The target is the UPF0102 protein CK427_08000 from an unclassified Leptospira, or possibly one domain of it. Its site combines a long loop, a short stretch of helix and several strands. The binder is a 119-residue nanobody with three binding loops, CDR1 to CDR3, on a supporting framework.

Target sequence: MLNIPKGKFGEDQAVDYLIDNNYTILERNYRIKIGEIDIIACKDEVIFAIEVKYRKQLEEDFHPFLTMTKHKLFKMQTVIQSYIMNNTRFGSFDVSFCLIAVDEKSKVNFYSHLTN

Starting nanobody: QVQLVESGGGLVQAGGSLRLSCAASGSISSDNNMGWYRQAPGKQRELVAAILPLGILMYADSVKGRFTISRDNAKNTVYLQMNSLKPGDTAVYYCNLVIFIGGGSELYWGQGTQVTVSS

The predicted pose of the binder on its target:
Amino acid sequence: MLNIPKGKFGEDQAVDYLIDNNYTILERNYRIKIGEIDIIACKDEVIFAIEVKYRKQLEEDFHPFLTMTKHKLFKMQTVIQSYIMNNTRFGSFDVSFCLIAVDEKSKVNFYSHLTN
Amino acid sequence: QVQLVESGGGLVQAGGSLRLSCAASGSISSDNNMGWYRQAPGKQRELVAAILPLGILMYADSVKGRFTISRDNAKNTVYLQMNSLKPGDTAVYYCNLVIFIGGGSELYWGQGTQVTVSS
Repeated sequence: MLNIPKGKFGEDQAVDYLIDNNYTILERNYRIKIGEIDIIACKDEVIFAIEVKYRKQLEEDFHPFLTMTKHKLFKMQTVIQSYIMNNTRFGSFDVSFCLIAVDEKSKVNFYSHLTN
Repeated sequence: QVQLVESGGGLVQAGGSLRLSCAASGSISSDNNMGWYRQAPGKQRELVAAILPLGILMYADSVKGRFTISRDNAKNTVYLQMNSLKPGDTAVYYCNLVIFIGGGSELYWGQGTQVTVSS
């Protein structure tokens, strides 16, 4: 039997972490034509746009933002604004961009944008 | 080629402050990622803070509210202001730069600067 898609496993670990830390999961794999956000969550009147990265155990120097280009970030910004426009109850919430790194041992590291 | 030189490390008492600097010896764009990592003895190197494009600043949860990353483009320098230091912040701190080229990326690391926080 073939394995289930690898990205789903890492995402499931990230969701478990978020739930355990009192985040509410709003969406998984939220997509519009121009882009996708892996997880949308909320806590304390903040909407979190979350990218999930899988870290291999043999990788000594983890680099969570190797793919966080200007283009990628602009897409994430556009996607989360589209989400908020379609879910007006969140219109007054602050937005935080986050990265969750999950390793092969299911250890989770959470990194977040500090809003001004 | 880009070279990164860290400075500003040292010995400080718990509750104190230090400011780390990382000067780059090459052309750097605001579209590149710069950041600070740290490595304590016997532990994996971990991301502390990063400056991403579009003015996005990212922090590890363990340093939020205590550390501030900033950039002086005229000096090609990134800074890490570290306040309310704790013994658990003791580590070698490394500056990192990611340059995006075509479909890939290039990583540059500094040699590291030691930060020691005494209780």

All structures and binding effects here are computed, not measured, and may be mistaken. Numbering runs sequentially along each chain, without an antibody scheme. Swaps always name binder residues, and each design is compared with the parent sequence, the best one so far.

Q: Binder I56 in CDR2 rests against target L73, F97 and H113, and L107 in CDR3 against target H63 and L66. Does I56L + L107E hurt binding?

A: No, predicted binding is essentially unchanged, and the parent sequence stays. L56 keeps the same partners, as suits a similarly sized hydrophobic residue. E107 still touches L66 and now hydrogen-bonds to H63.

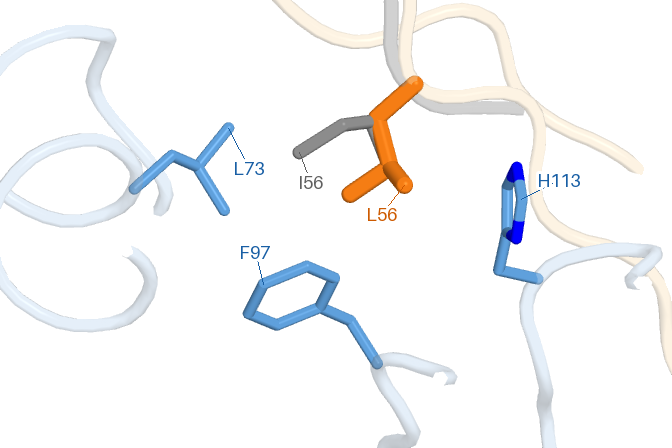
I56L beside target L73, F97 and H113, with the old side chain gray, the new one orange and target residues blue. Each close-up shows one of several predicted models, with close polar atoms joined by dashes; the text goes by what most predictions agree on, which may be fewer bonds.

Q: Binder D31 in CDR1 forms a salt bridge with target K70, while I56 meets target L73, F97 and H113. Would you expect D31E + I56L to destabilise the complex?

A: No, computed stability stays about the same, and neither swap is kept. The longer E31 preserves the negative charge and the bridge, while L56 loses only L73.

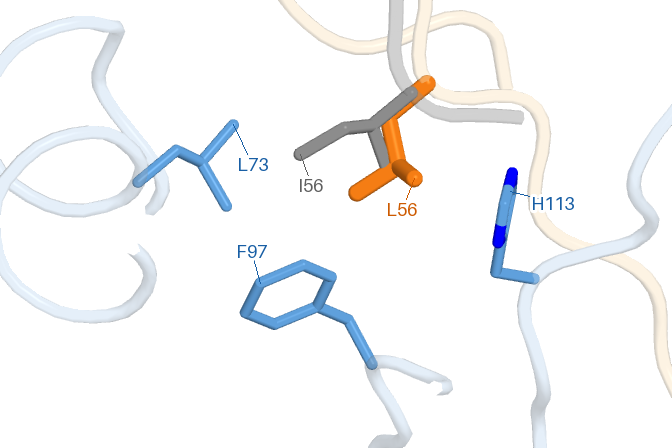
I56L with target L73, F97 and H113.

Q: In CDR1, D31 pairs with target K70, and N33 hydrogen-bonds to the backbone of target F65 and M68. Does D31W + N33R gain or lose affinity?

A: It loses predicted affinity and is dropped. No reliable binding arrangement emerges. Removing an acid and adding a long, positive arginine near K70 may be unfavorable, as may the added bulk.

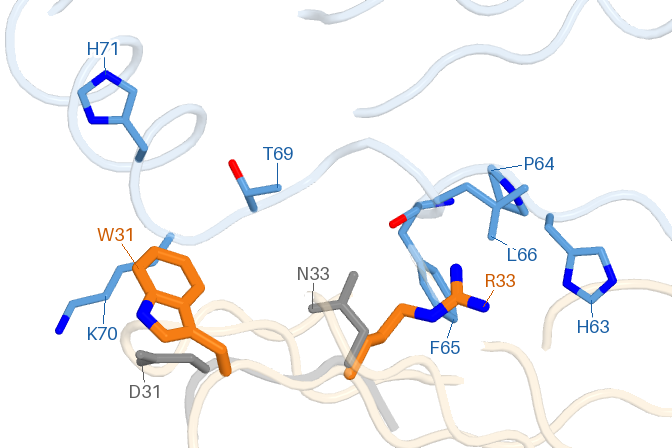
D31W + N33R laid onto the earlier design's pose, near target F65, L66, T69 and K70.

Q: Binder M58 in CDR2 lies on target strand residues C98, L99, Y111 and S112, and L107 touches target H63 and L66. Would M58L + L107E be a stronger or weaker candidate?

A: Stronger, by prediction, and it becomes the parent sequence. L58 trades C98 for H113, E107 hydrogen-bonds to H63, and binder F100 reaches target M68. Leucine may fit the strands more snugly than flexible methionine, though neither swap is tested alone.

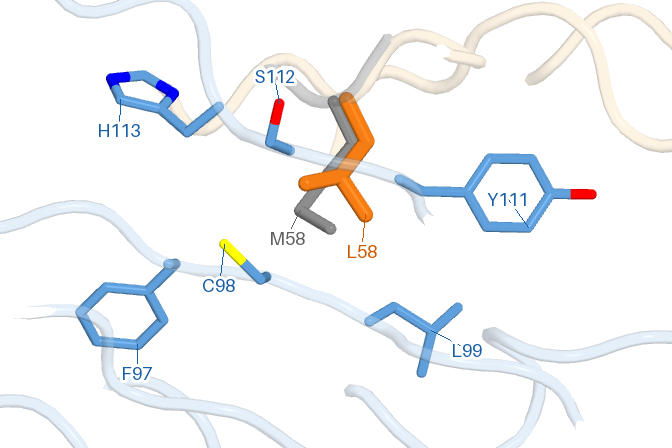
M58L among target C98, L99, Y111, S112 and H113.

Q: In CDR2, L54 covers target helix residues K70, L73 and F74, and I56 meets target L73, F97 and H113. Does L54D + I56G hurt binding?

A: Yes, predicted binding suffers badly, and the design is discarded. Its placement on the target is uncertain. A charge and a residue without a side chain probably make poor cover for this greasy patch.

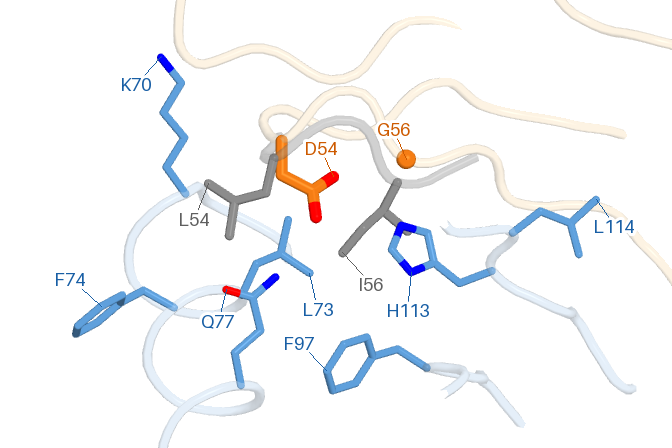
L54D + I56G facing target K70, L73, F74, F97 and H113.

Q: Binder L54 sits on target K70, L73 and F74, while V98 in CDR3 touches target L66. Would you expect L54V + V98F to destabilise the complex?

A: Yes, the modelled complex is greatly destabilised, so the parent sequence stands. There is no dependable structure to inspect. Valine may fall short of the helix, or phenylalanine may crowd the target loop.

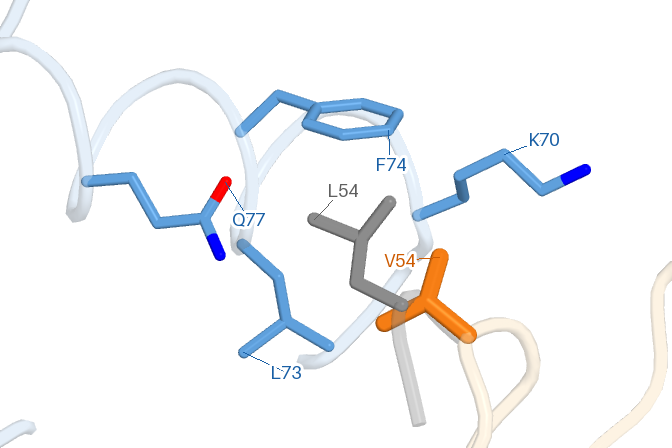
L54V beside target K70, L73 and F74.

Q: Binder I56 contacts target L73, F97 and H113, while its neighbor L57 only grazes target S112, H113 and L114. Does I56V + L57Y gain or lose affinity?

A: Neither; predicted affinity is conserved, and the swaps are left behind. The smaller V56 retains only H113. Y57 touches target N116 and makes a backbone hydrogen bond with L114, so gains and losses may cancel.

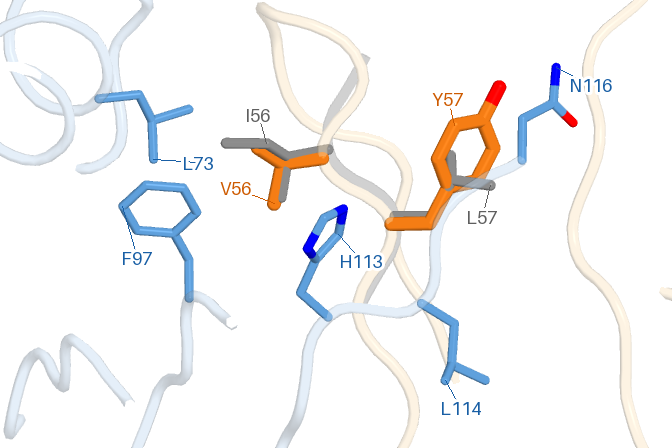
I56V + L57Y with target L73, F97, H113, L114 and N116.

Q: Binder L57 skims target S112 to L114, and L58 nestles against target L99, Y111, S112 and H113. Would L57I + L58F be a stronger or weaker candidate?

A: Weaker, the prediction suggests, and it is set aside. I57 stays peripheral, while F58 adds target F65, F97 and C98 but loses L99. Binder N33 and Y37 lose packing against the target loop, so the larger ring may displace it.

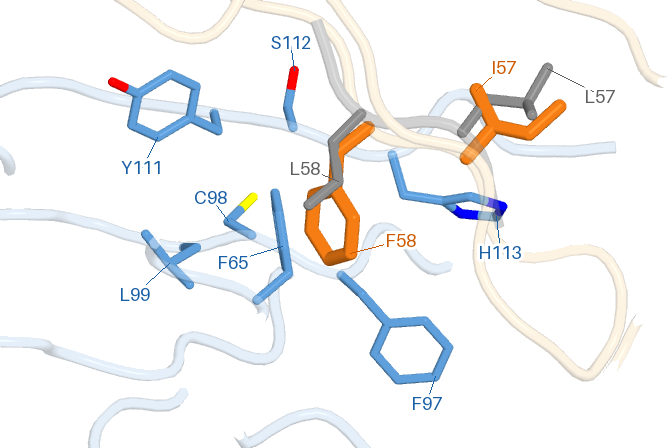
L57I + L58F near target F65, F97, L99, Y111 and H113.

Q: Binder D31 has its salt bridge to target K70, and I56 lies against target L73, F97 and H113. Does D31S + I56L hurt binding?

A: Yes, it hurts predicted binding and is not kept. L56 holds all its partners, but neutral S31 hardly reaches K70. Since D31E + I56L is tolerated in an earlier parent sequence, the missing charge is the likelier cause.

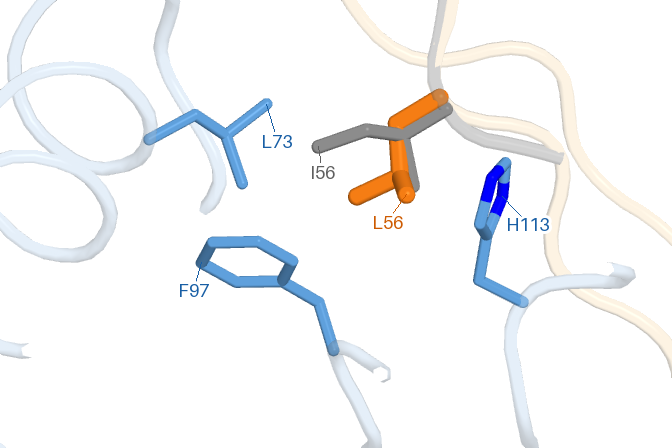
I56L against target L73, F97 and H113.

Q: Binder L58 contacts target L99, Y111, S112 and H113, and E107 hydrogen-bonds to target H63. Would you expect L58T + E107K to destabilise the complex?

A: Yes, computed stability falls sharply, and the pair is dropped. The binder finds no convincing placement. Small, polar threonine may underfill the hydrophobic surface, and lysine cannot accept a hydrogen bond from histidine as glutamate can.

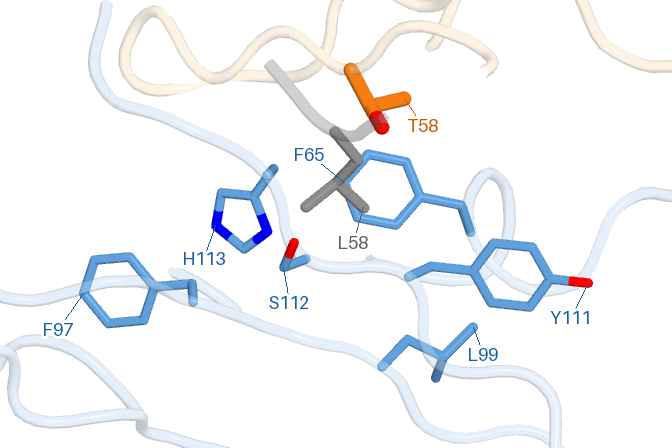
L58T beside target L99, Y111, S112 and H113.

Q: Binder G35 in CDR1 brushes target F65. Y59 in CDR2 shares a backbone hydrogen bond with target S112 and leans on L114. Does G35D + Y59W gain or lose affinity?

A: It loses much of its predicted affinity and goes no further. With the arrangement unresolved, one can only suspect that aspartate buries a charge near F65, or that tryptophan disturbs the backbone pairing.

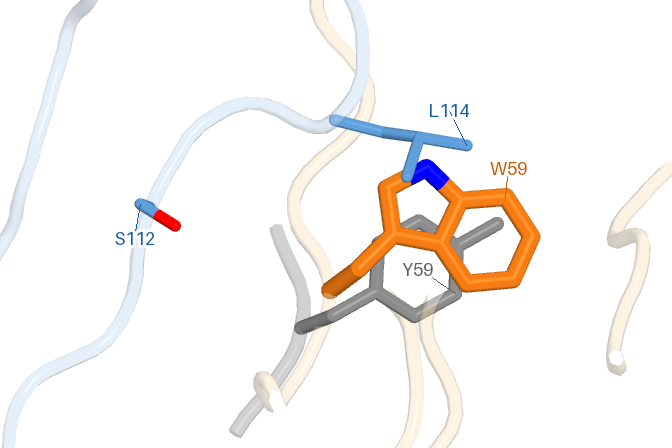
Y59W with target S112 and L114.

Q: Binder L54 lies across target K70, L73 and F74, and V98 meets target L66. Would L54R + V98I be a stronger or weaker candidate?

A: Far weaker in the prediction, so the parent sequence remains. R54 leaves K70 and hydrogen-bonds to target Q77, I98 adds target F65, and binder Y37 loses target P64. Repulsion between arginine and K70 is plausible, but the contacts do not explain so large a drop.

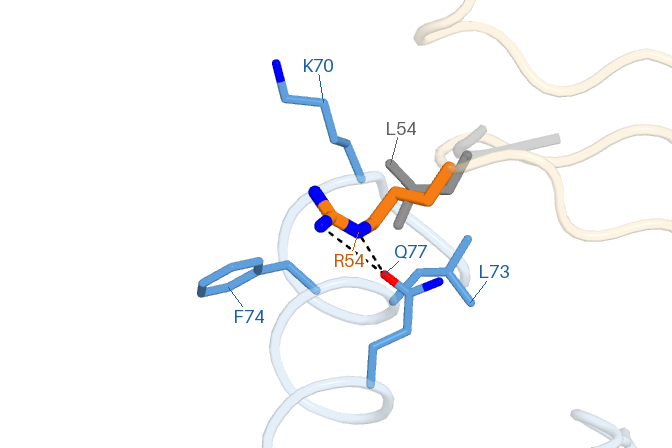
L54R near target K70, L73, F74 and Q77.

Q: Binder M34 in CDR1 scarcely meets target F65, while L52 in CDR2 presses on target F65 and L73. Does M34V + L52Y hurt binding?

A: No, it helps predicted binding, giving a new parent sequence. V34 has no lasting target contact. Y52 hydrogen-bonds to the backbone of target L66 and touches M68 and L99, and binder D61 gains a hydrogen bond to target Y17. Tyrosine's ring and hydroxyl may suit this meeting of loop and strand, although V34 could contribute indirectly.

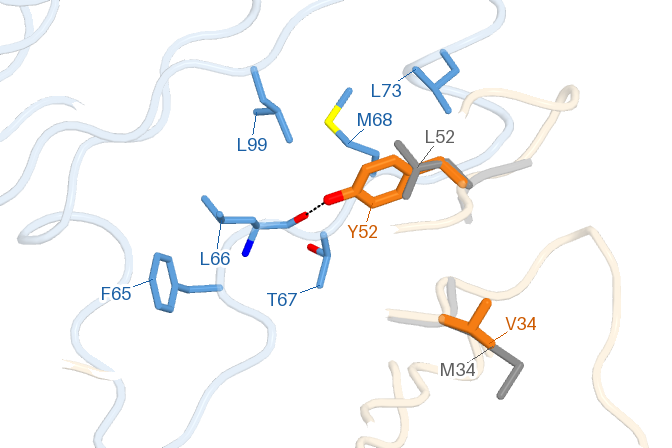
M34V + L52Y with target F65, L66, M68, L73 and L99.

Q: Binder N33 hydrogen-bonds to the backbone of target M68, and the backbone of L57 now bonds to target H113. Would you expect N33V + L57V to destabilise the complex?

A: Yes, the model points to severe destabilisation, and neither swap survives. No trustworthy arrangement appears. Valine's side chain cannot hydrogen-bond, which may matter at position 33, and its branching could also strain the backbone at 57.

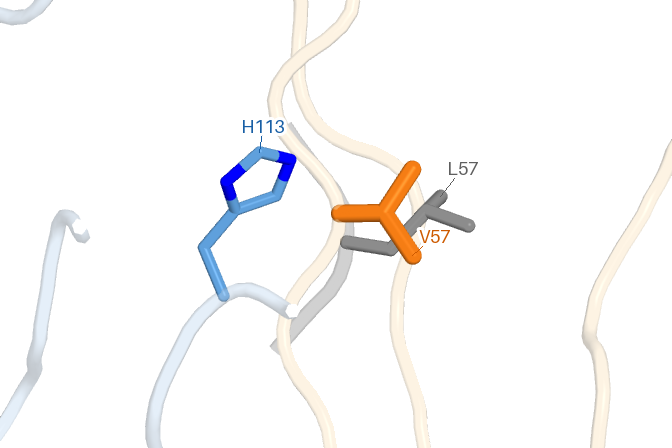
L57V beside target H113.

Q: Binder D31 pairs with target K70, while Y59 bonds to the backbone of target S112 and touches L114. Does D31W + Y59L gain or lose affinity?

A: It loses predicted affinity heavily and is abandoned. How it would sit is unclear. Tryptophan cannot form the salt bridge, and leucine may support the strand edge less well than tyrosine.

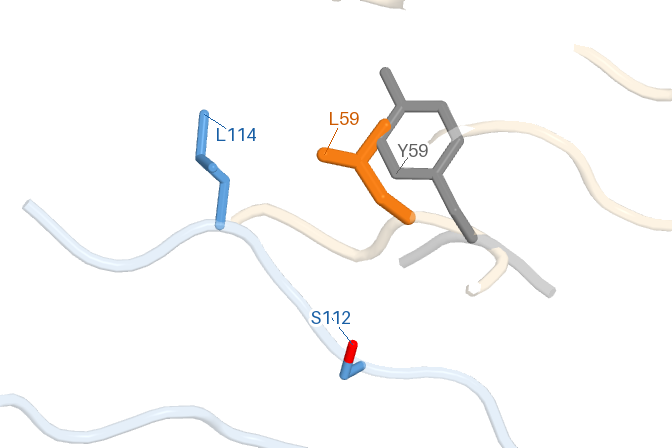
Y59L near target S112 and L114.

Q: In CDR2, G55 lightly touches target H113, and I56 now rests only on target F97. Would G55A + I56L be a stronger or weaker candidate?

A: Stronger, according to the prediction, and it takes over as parent sequence. L56 spans target L73 and F97, although binder L54 lets go of L73. Framework Y37 and R45 gain target P64 and F62. A55 makes no steady contact but may stiffen CDR2. Earlier designs containing I56L show no gain, so any benefit from it probably depends on context.

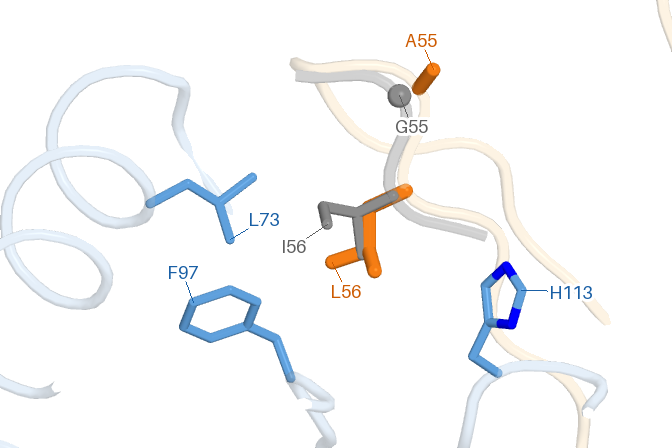
G55A + I56L with target L73, F97 and H113.

Q: Binder L58 sits on target C98, L99, Y111 and S112, and F100 in CDR3 covers target T67 and T69. Does L58M + F100L hurt binding?

A: Yes, it greatly hurts predicted binding and is rejected. M58 exchanges Y111 for F97, L100 retains only T69, and binder D61 and K64 lose hydrogen bonds to target Y17 and H113. Less cover on both loop and strands may loosen the whole interface.

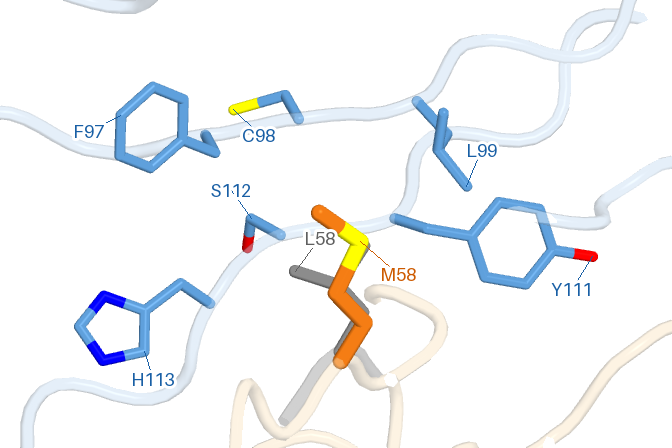
L58M among target F97, C98, L99, Y111 and S112.

Q: Binder Y52 bonds to the backbone of target L66 and touches T67, M68 and L99, while E107 bonds to target H63. Would you expect Y52L + E107D to destabilise the complex?

A: Yes, the complex is predicted to be less stable, so the parent sequence holds. L52 touches target L66, M68 and L73, and D107 shifts to target P64. Both hydrogen bonds vanish, probably because leucine lacks a hydroxyl and aspartate is too short.

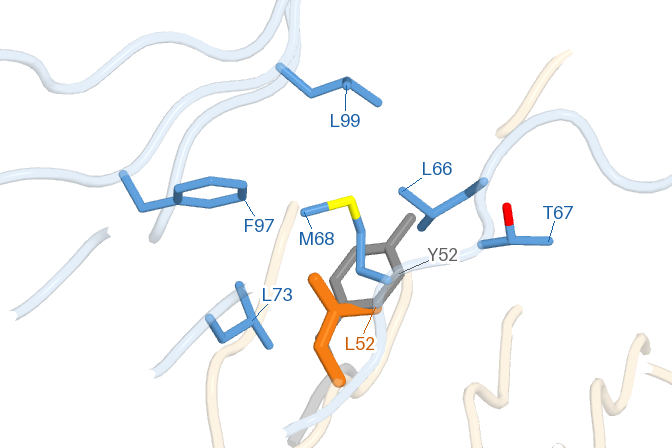
Y52L with target L66, T67, M68, L73 and L99.

The best design overall carries M34V + L52Y + G55A + I56L + M58L + L107E. It is predicted to bind far better than the starting nanobody, with a confidently modelled interface.

Final nanobody: QVQLVESGGGLVQAGGSLRLSCAASGSISSDNNVGWYRQAPGKQRELVAAIYPLALLLYADSVKGRFTISRDNAKNTVYLQMNSLKPGDTAVYYCNLVIFIGGGSEEYWGQGTQVTVSS

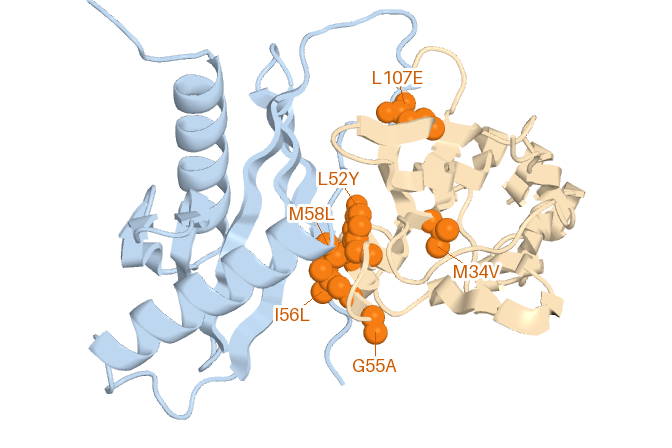
The final complex, with the target pale blue, the binder pale orange and side chains that differ from the start as orange spheres.

The predictions favor a hydrophobic CDR2 core: leucine at 54 against target K70 and F74, leucine at 56 between L73 and F97 with alanine beside it, and leucine at 58 on the strands around L99 and Y111. Tyrosine is preferred at 52, where it bonds to the target loop, and at 59, along S112 and L114.

Around that core, they favor an acid at binder 31 for target K70, asparagine at 33 for the M68 backbone and glutamate at 107 for H63. V98 and F100 cover the target loop, while framework D61 and K64 supply further hydrogen bonds.

They disfavor losing the acid at 31, charging or shortening 54, stripping the side chain from 56, putting a ring or a small polar residue at 58, and shortening or reversing the acid at 107. Since all swaps come in pairs, each of these preferences remains an inference.